# Nanobody substitutions against an RNA-binding S4 domain-containing protein

The target is an RNA-binding S4 domain-containing protein from Actinomycetes, possibly a single domain of it.

Target sequence: MREITPRVYSRPARRAARVRPWQDEPVTIVPISDDSIRLGQFLKLAGLADSGADARTLLDEGEVKVNGEPESRRGRQLRKGDVVEVDDPRGSNSAEVG

Starting nanobody (VHH): EVQLVESGGGVVQPGRSLRLSCAASGFTFSIYYMHWVRQAPGKGLEWIGNINDDGYTRYNPSLKSLVTISRDDSTNTLYLQMNSLRAEDTAIYYCARLALDATTNGDIRSLDYWGKGTLVTVSS

Folding the sequences together gives this model.
């Protein structure tokens, strides 16, 4: 569990956590200053990718979902409320656009 | 607060090269697309090019052979290298940040923060 940069907040990957407000790790909400953000930018902002190259690898390998649907386009526009999940062999991390 | 500060302008002779810098602060520089725009005396704004958060660049086709844009995310600095300068390259050069919600990459109306500019005068 770990903090995400804009909201000192973080977590372990690992399983799809089912959220209940008081038992599971909360969904990390990562605020954006505009109405939308490109997926590649958000992966970095939210700490789901360490660099642009990392973000590209995750997208190319099919590790990224937006609102439960696979997404490979780094230019996909995300709006507030969208949830991005990164799956890897050790588990998954997610963040919501806030 | 978001700040963009250009430097490196001045008077140079035709045919010379010049590198401009843009120091950024107050935001997460590494995730933003960054642009260079110039304005010659008595003219409108002319888009030079940009560099995305992954380091890929795009250029105004009329300037592509003369300019190179780069960035250093470890120092929050944007660069513009200009070669073979001509009198018509005399202008105020601005760095600018693309708003996160911009739907096009080259629309100057989507640049939400601008520096004050640095003047380049190409004169013999």

The site comprises a loop from I32 to R38, which includes acidic D34 and D35, a helical surface bearing Q41, K44, L45, G52 and R56, and nearby R74 and Q77. Numbering is sequential along each chain and follows no antibody scheme. All structures and effects on binding are computed predictions, not measurements.

## Trial 1. L100→V + D101→K

The starting nanobody has no reliable placement on the target, so these CDR3 residues have no assignable contacts. Shortening the leucine and reversing the aspartate's charge is predicted to impair binding. Placement stays uncertain, and the two effects cannot be separated.

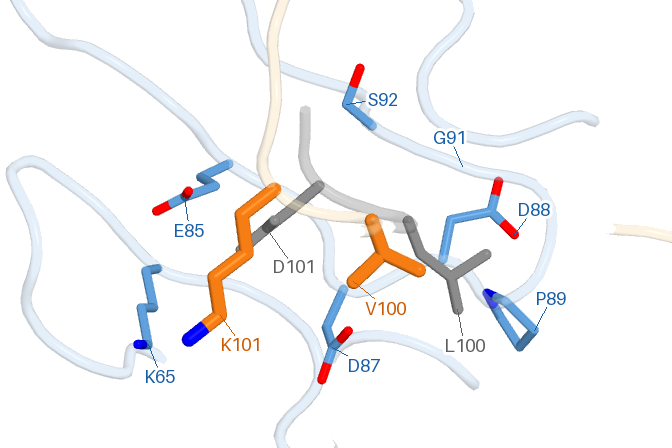
L100→V + D101→K, with the earlier binder overlaid on the new pose: old side chains gray, new ones orange, and target residues, including E85, D87 and D88, blue. Here and below, any dashes link polar atoms that lie close in one sampled model; some don't hold up in repeat predictions, and the text doesn't count them.

## Trial 2. D54→E

Binder D54 in CDR2, whose partners are undefined, is lengthened by one methylene. Predicted binding is essentially unchanged, and the starting design remains the current lead. Conserved charge may explain the tolerance, though the pose is too uncertain to tell.

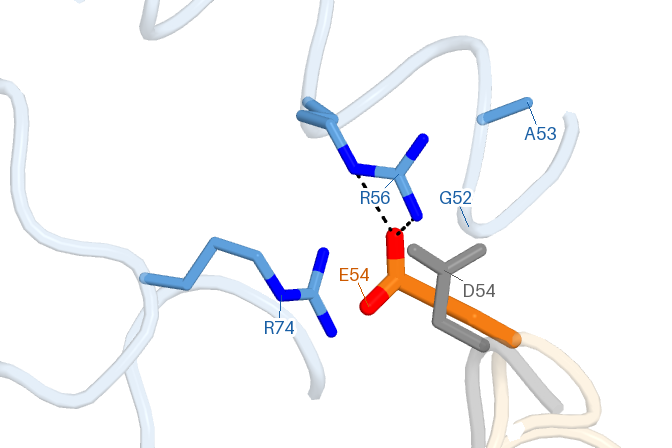
D54→E with target G52, A53, R56 and R74.

## Trial 3. D54→Y

The same aspartate becomes a neutral aromatic residue, and predicted binding is reduced. Without a dependable pose, lost charge and added bulk are both possible causes.

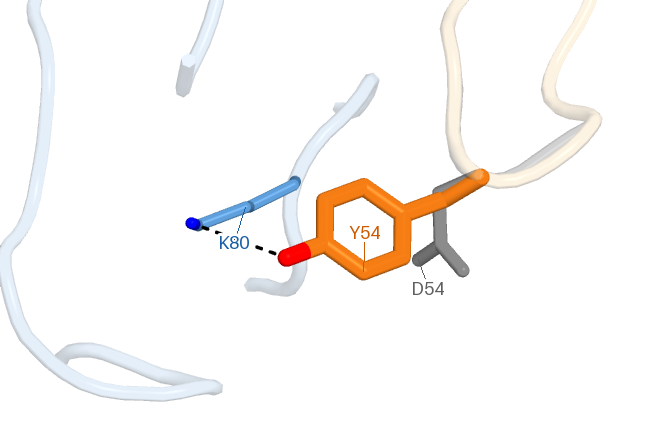
D54→Y with target K80, the earlier binder overlaid on the new pose.

## Trial 4. L100→W + T103→K

CDR3 receives a large ring and a positive charge at two positions without established contacts. The pair is predicted to impair binding. No trustworthy interface emerges to show which substitution matters.

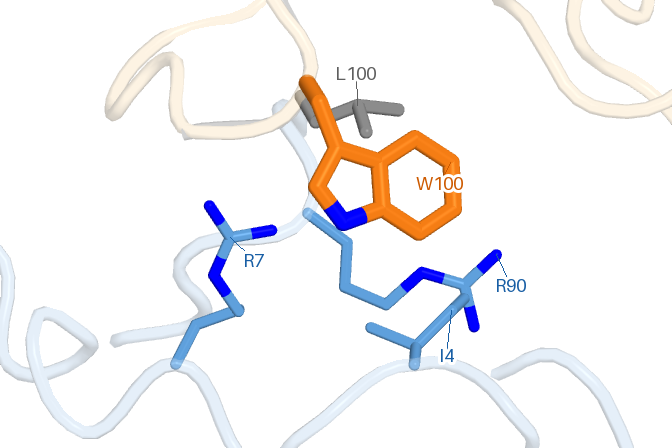
L100→W with target I4, R7 and R90, the earlier binder overlaid on the new pose.

## Trial 5. L100→Y

Binder L100, its contacts undefined, is now replaced alone. Tyrosine reduces predicted binding. The position may prefer leucine to an aromatic ring, but the unsettled pose offers no structural reason.

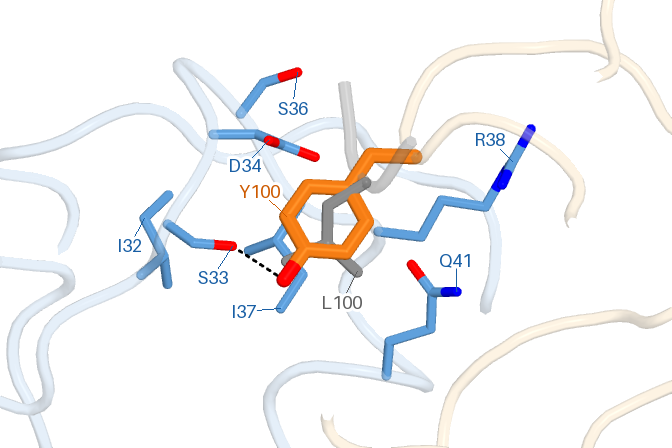
L100→Y with target D34, S36, I37, R38 and Q41.

## Trial 6. S30→F

Small, polar S30 in CDR1, also without assignable partners, becomes phenylalanine. Predicted binding is greatly improved, and the variant becomes the current lead. The nanobody now adopts a well-defined pose in which F30 lies against target K44 and hydrogen-bonds to it through the backbone. The ring plausibly helps by covering the nonpolar stem of the lysine.

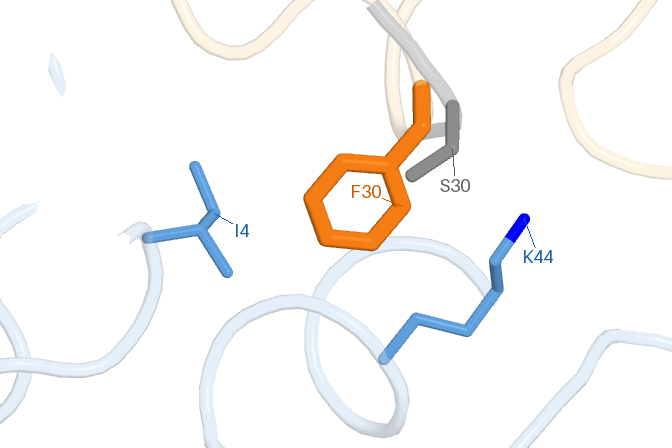
S30→F with target I4 and K44.

## Trial 7. A102→W

In the current lead, A102 of CDR3 makes backbone hydrogen bonds to target R38 and Q77. Tryptophan leaves predicted binding about unchanged and is not retained. W102 keeps the R38 bond and rests against that arginine, but loses the Q77 bond. Binder L100 also loses its backbone bond to Q77, and binder Y33 its packing against R38 and Q41, so gains and losses may cancel.

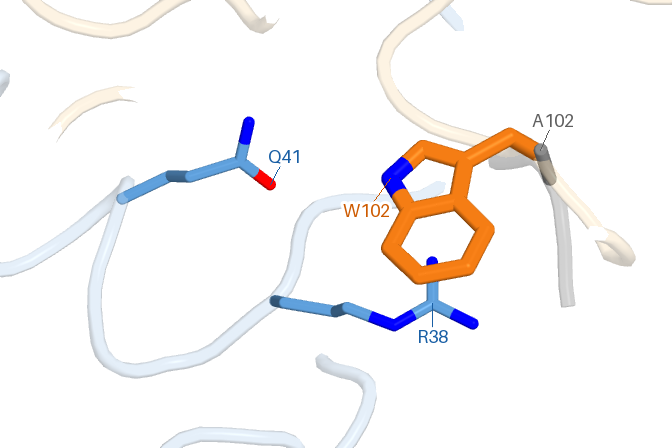
A102→W with target R38 and Q41.

## Trial 8. R58→D + S110→G

Neither R58 in CDR2 nor S110 in CDR3 touches the target consistently. Together the substitutions are predicted to improve binding, and both enter the current lead. The new residues make no persistent contact either, and binder A102 loses its backbone bond to target Q77, so contacts do not explain the gain. A more negative binder may suit this largely basic site, or glycine may relax CDR3, but neither effect is isolated.

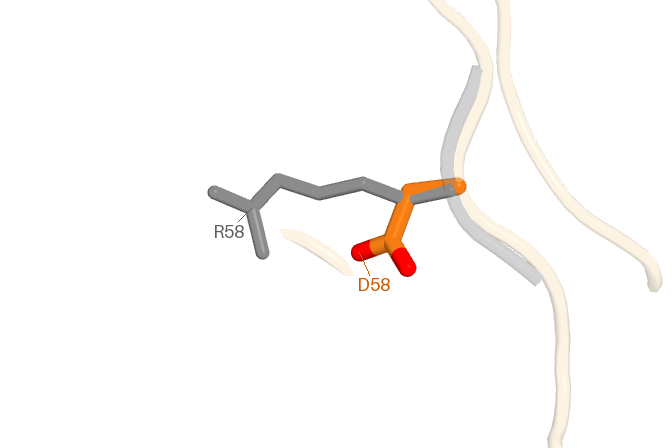
R58→D, with no target residue near enough to be drawn.

## Trial 9. R97→Y

Binder R97, at the base of CDR3, has no lasting contact with the target. With tyrosine here, predicted binding is greatly reduced. The pose becomes uncertain, suggesting that the arginine supports the loop's conformation from within the nanobody.

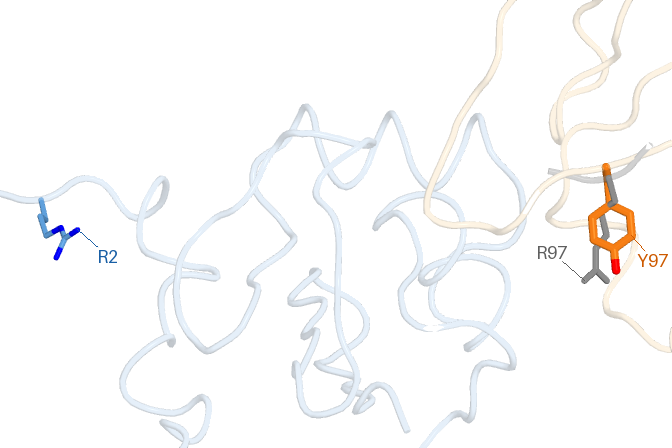
R97→Y with target R2.

## Trial 10. F30→L

Leucine replaces binder F30, which packs against target K44 and bonds to it through the backbone. The substitution is predicted to impair binding severely. L30 keeps both interactions, so the contacts do not account for the loss. Hydrophobicity alone seems insufficient, and the ring's shape may matter.

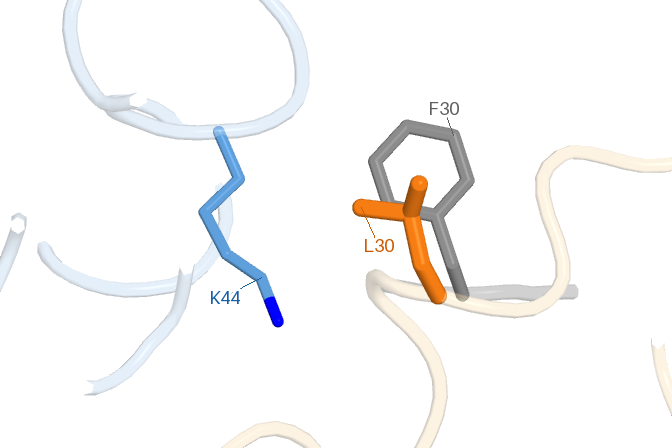
F30→L with target K44.

## Trial 11. Y33→W + L100→N

Y33 in CDR1 rests against target R38 and Q41, while L100 in CDR3 packs against target D34 and I37 and makes a backbone hydrogen bond to D34. Replacing both sharply reduces predicted binding.

W33 only grazes target R74. N100 still touches I37 and hydrogen-bonds to Q41 and the S36 backbone, while its own backbone bonds to R38 and Q77. Binder D54 trades its salt bridge with target R56 for one with K44, among other shifts. The added polar contacts apparently fail to make up for the lost packing and rearrangement, although neither substitution can be blamed alone.

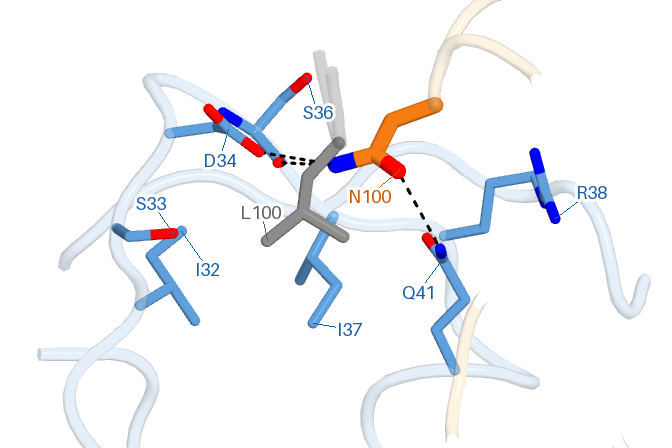
L100→N with target D34, S36, I37, R38 and Q41.

## Trial 12. F30→P

Binder F30, with its packing and backbone bond to target K44, is changed to proline. Predicted binding is reduced. The hydrogen bond survives but the packing does not. Packing cannot be the whole explanation, since leucine keeps it and fares worse; a specific preference for phenylalanine fits both results.

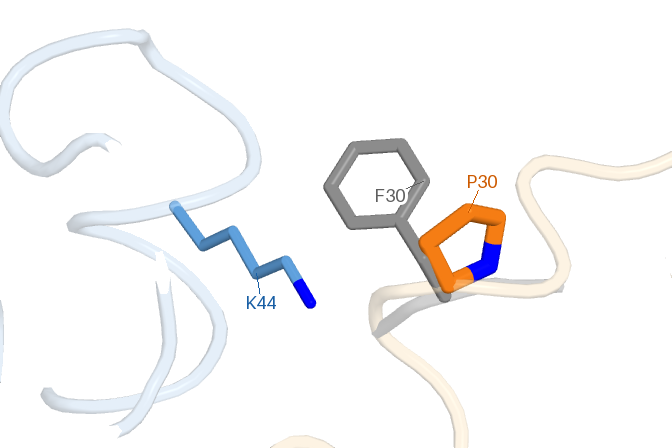
F30→P with target K44.

## Trial 13. L98→E

L98 in CDR3 makes only glancing contact with target R38. Glutamate improves predicted binding and is carried into the current lead. E98 forms a salt bridge with R38, probably turning a poorly used hydrophobic position into a complementary charge pair.

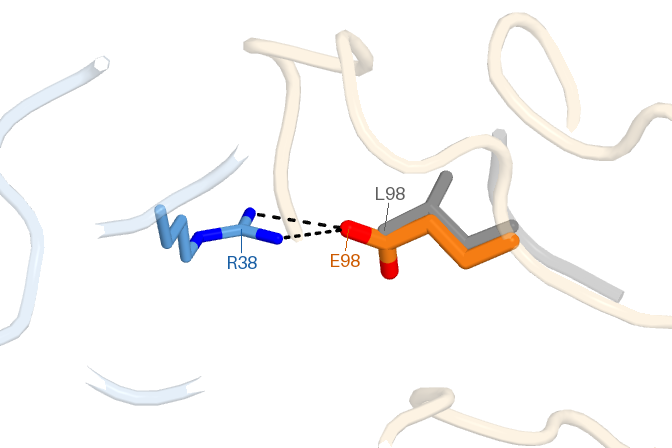
L98→E with target R38.

## Trial 14. D54→Y + D112→L

Binder D54 lies against target G52 and forms a salt bridge with R56, whereas D112 in CDR3 sits near the like charge of target D34. Predicted binding is greatly reduced when both are replaced, and the nanobody loses its defined placement. Losing the salt bridge may outweigh any relief of repulsion. That would agree with trial 3, but D112→L is not tested alone.

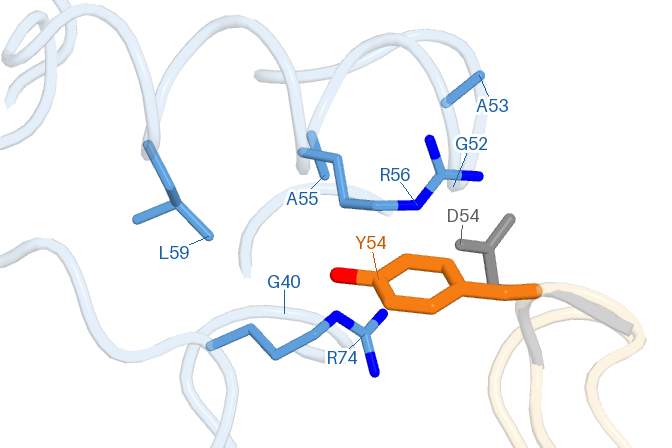
D54→Y with target G52, A53, R56 and R74, the variant overlaid on the earlier pose.

## Trial 15. N52→D

N52 in CDR2 lightly brushes target R74. The similarly sized aspartate is predicted to impair binding. D52 nevertheless forms a salt bridge with R74, and binder Y56 gains packing against target R56, so the contacts leave the result unexplained. One possibility is that stripping water from the new charge costs more than the pairing returns.

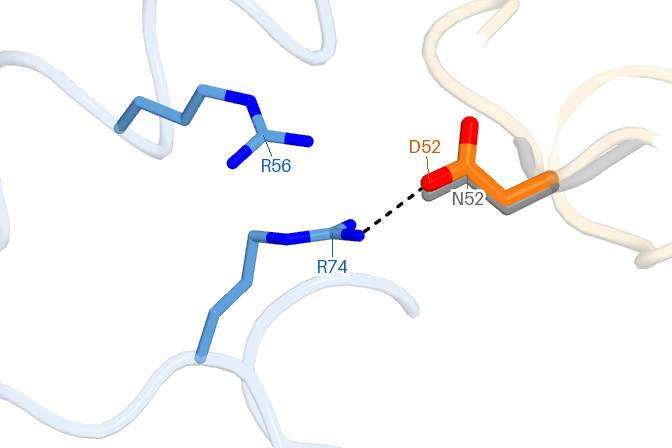
N52→D with target R56 and R74.

## Trial 16. I31→M

I31 in CDR1 packs against target K44 and L45, and its backbone hydrogen-bonds to Q41. Methionine causes a large reduction in predicted binding. No reliable pose remains, perhaps because a flexible, unbranched chain cannot reproduce the fit of isoleucine against the helix.

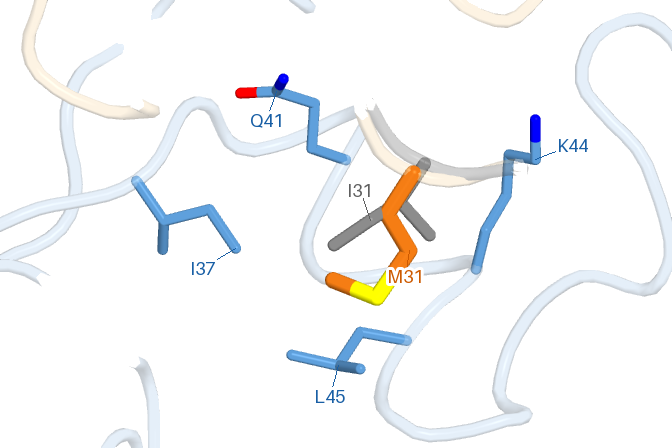
I31→M with target I37, Q41, K44 and L45, the variant overlaid on the earlier pose.

## The final design and the target's preferences

The best design is that of trial 13, carrying S30→F + R58→D + L98→E + S110→G. Its interface is confidently modelled, and predicted binding is greatly improved over the start.

Final sequence: EVQLVESGGGVVQPGRSLRLSCAASGFTFFIYYMHWVRQAPGKGLEWIGNINDDGYTDYNPSLKSLVTISRDDSTNTLYLQMNSLRAEDTAIYYCAREALDATTNGDIRGLDYWGKGTLVTVSS

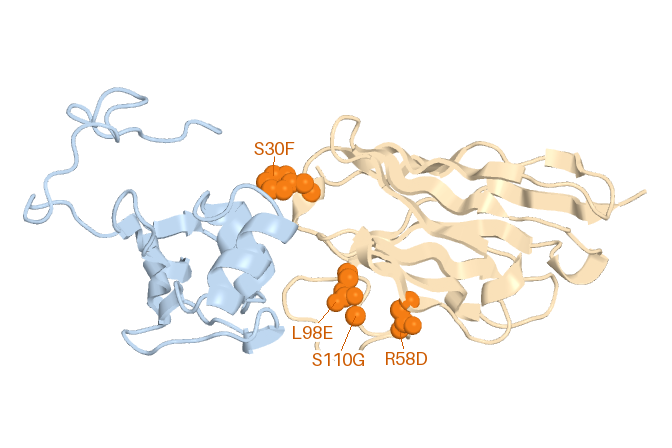
The final complex, with the target pale blue, the binder pale orange and side chains that differ from the start as orange spheres.

The predictions favor closely fitting nonpolar and aromatic side chains in CDR1: phenylalanine at 30 against target K44, isoleucine at 31 against K44 and L45, and, on less direct evidence, tyrosine at 33 against R38 and Q41. In CDR3 they favor leucine at 100, against target D34 and I37.

Around this packing, they favor acidic residues facing the target's basic ones. Binder D53 pairs with K44 and R74, D54 with R56, and E98 with R38, although D53 is never varied. Away from direct contact, they favor keeping binder R97 and adopting D58 and G110 together. Binder D101 and D112 remain near the target's acidic loop, yet both variants that replace one of them, each alongside another substitution, have reduced predicted binding.

The predictions argue against treating hydrophobic residues as interchangeable at 30 and 31, against tyrosine at 54, 97 or 100, and against aspartate at 52, where even a new salt bridge accompanies reduced predicted binding.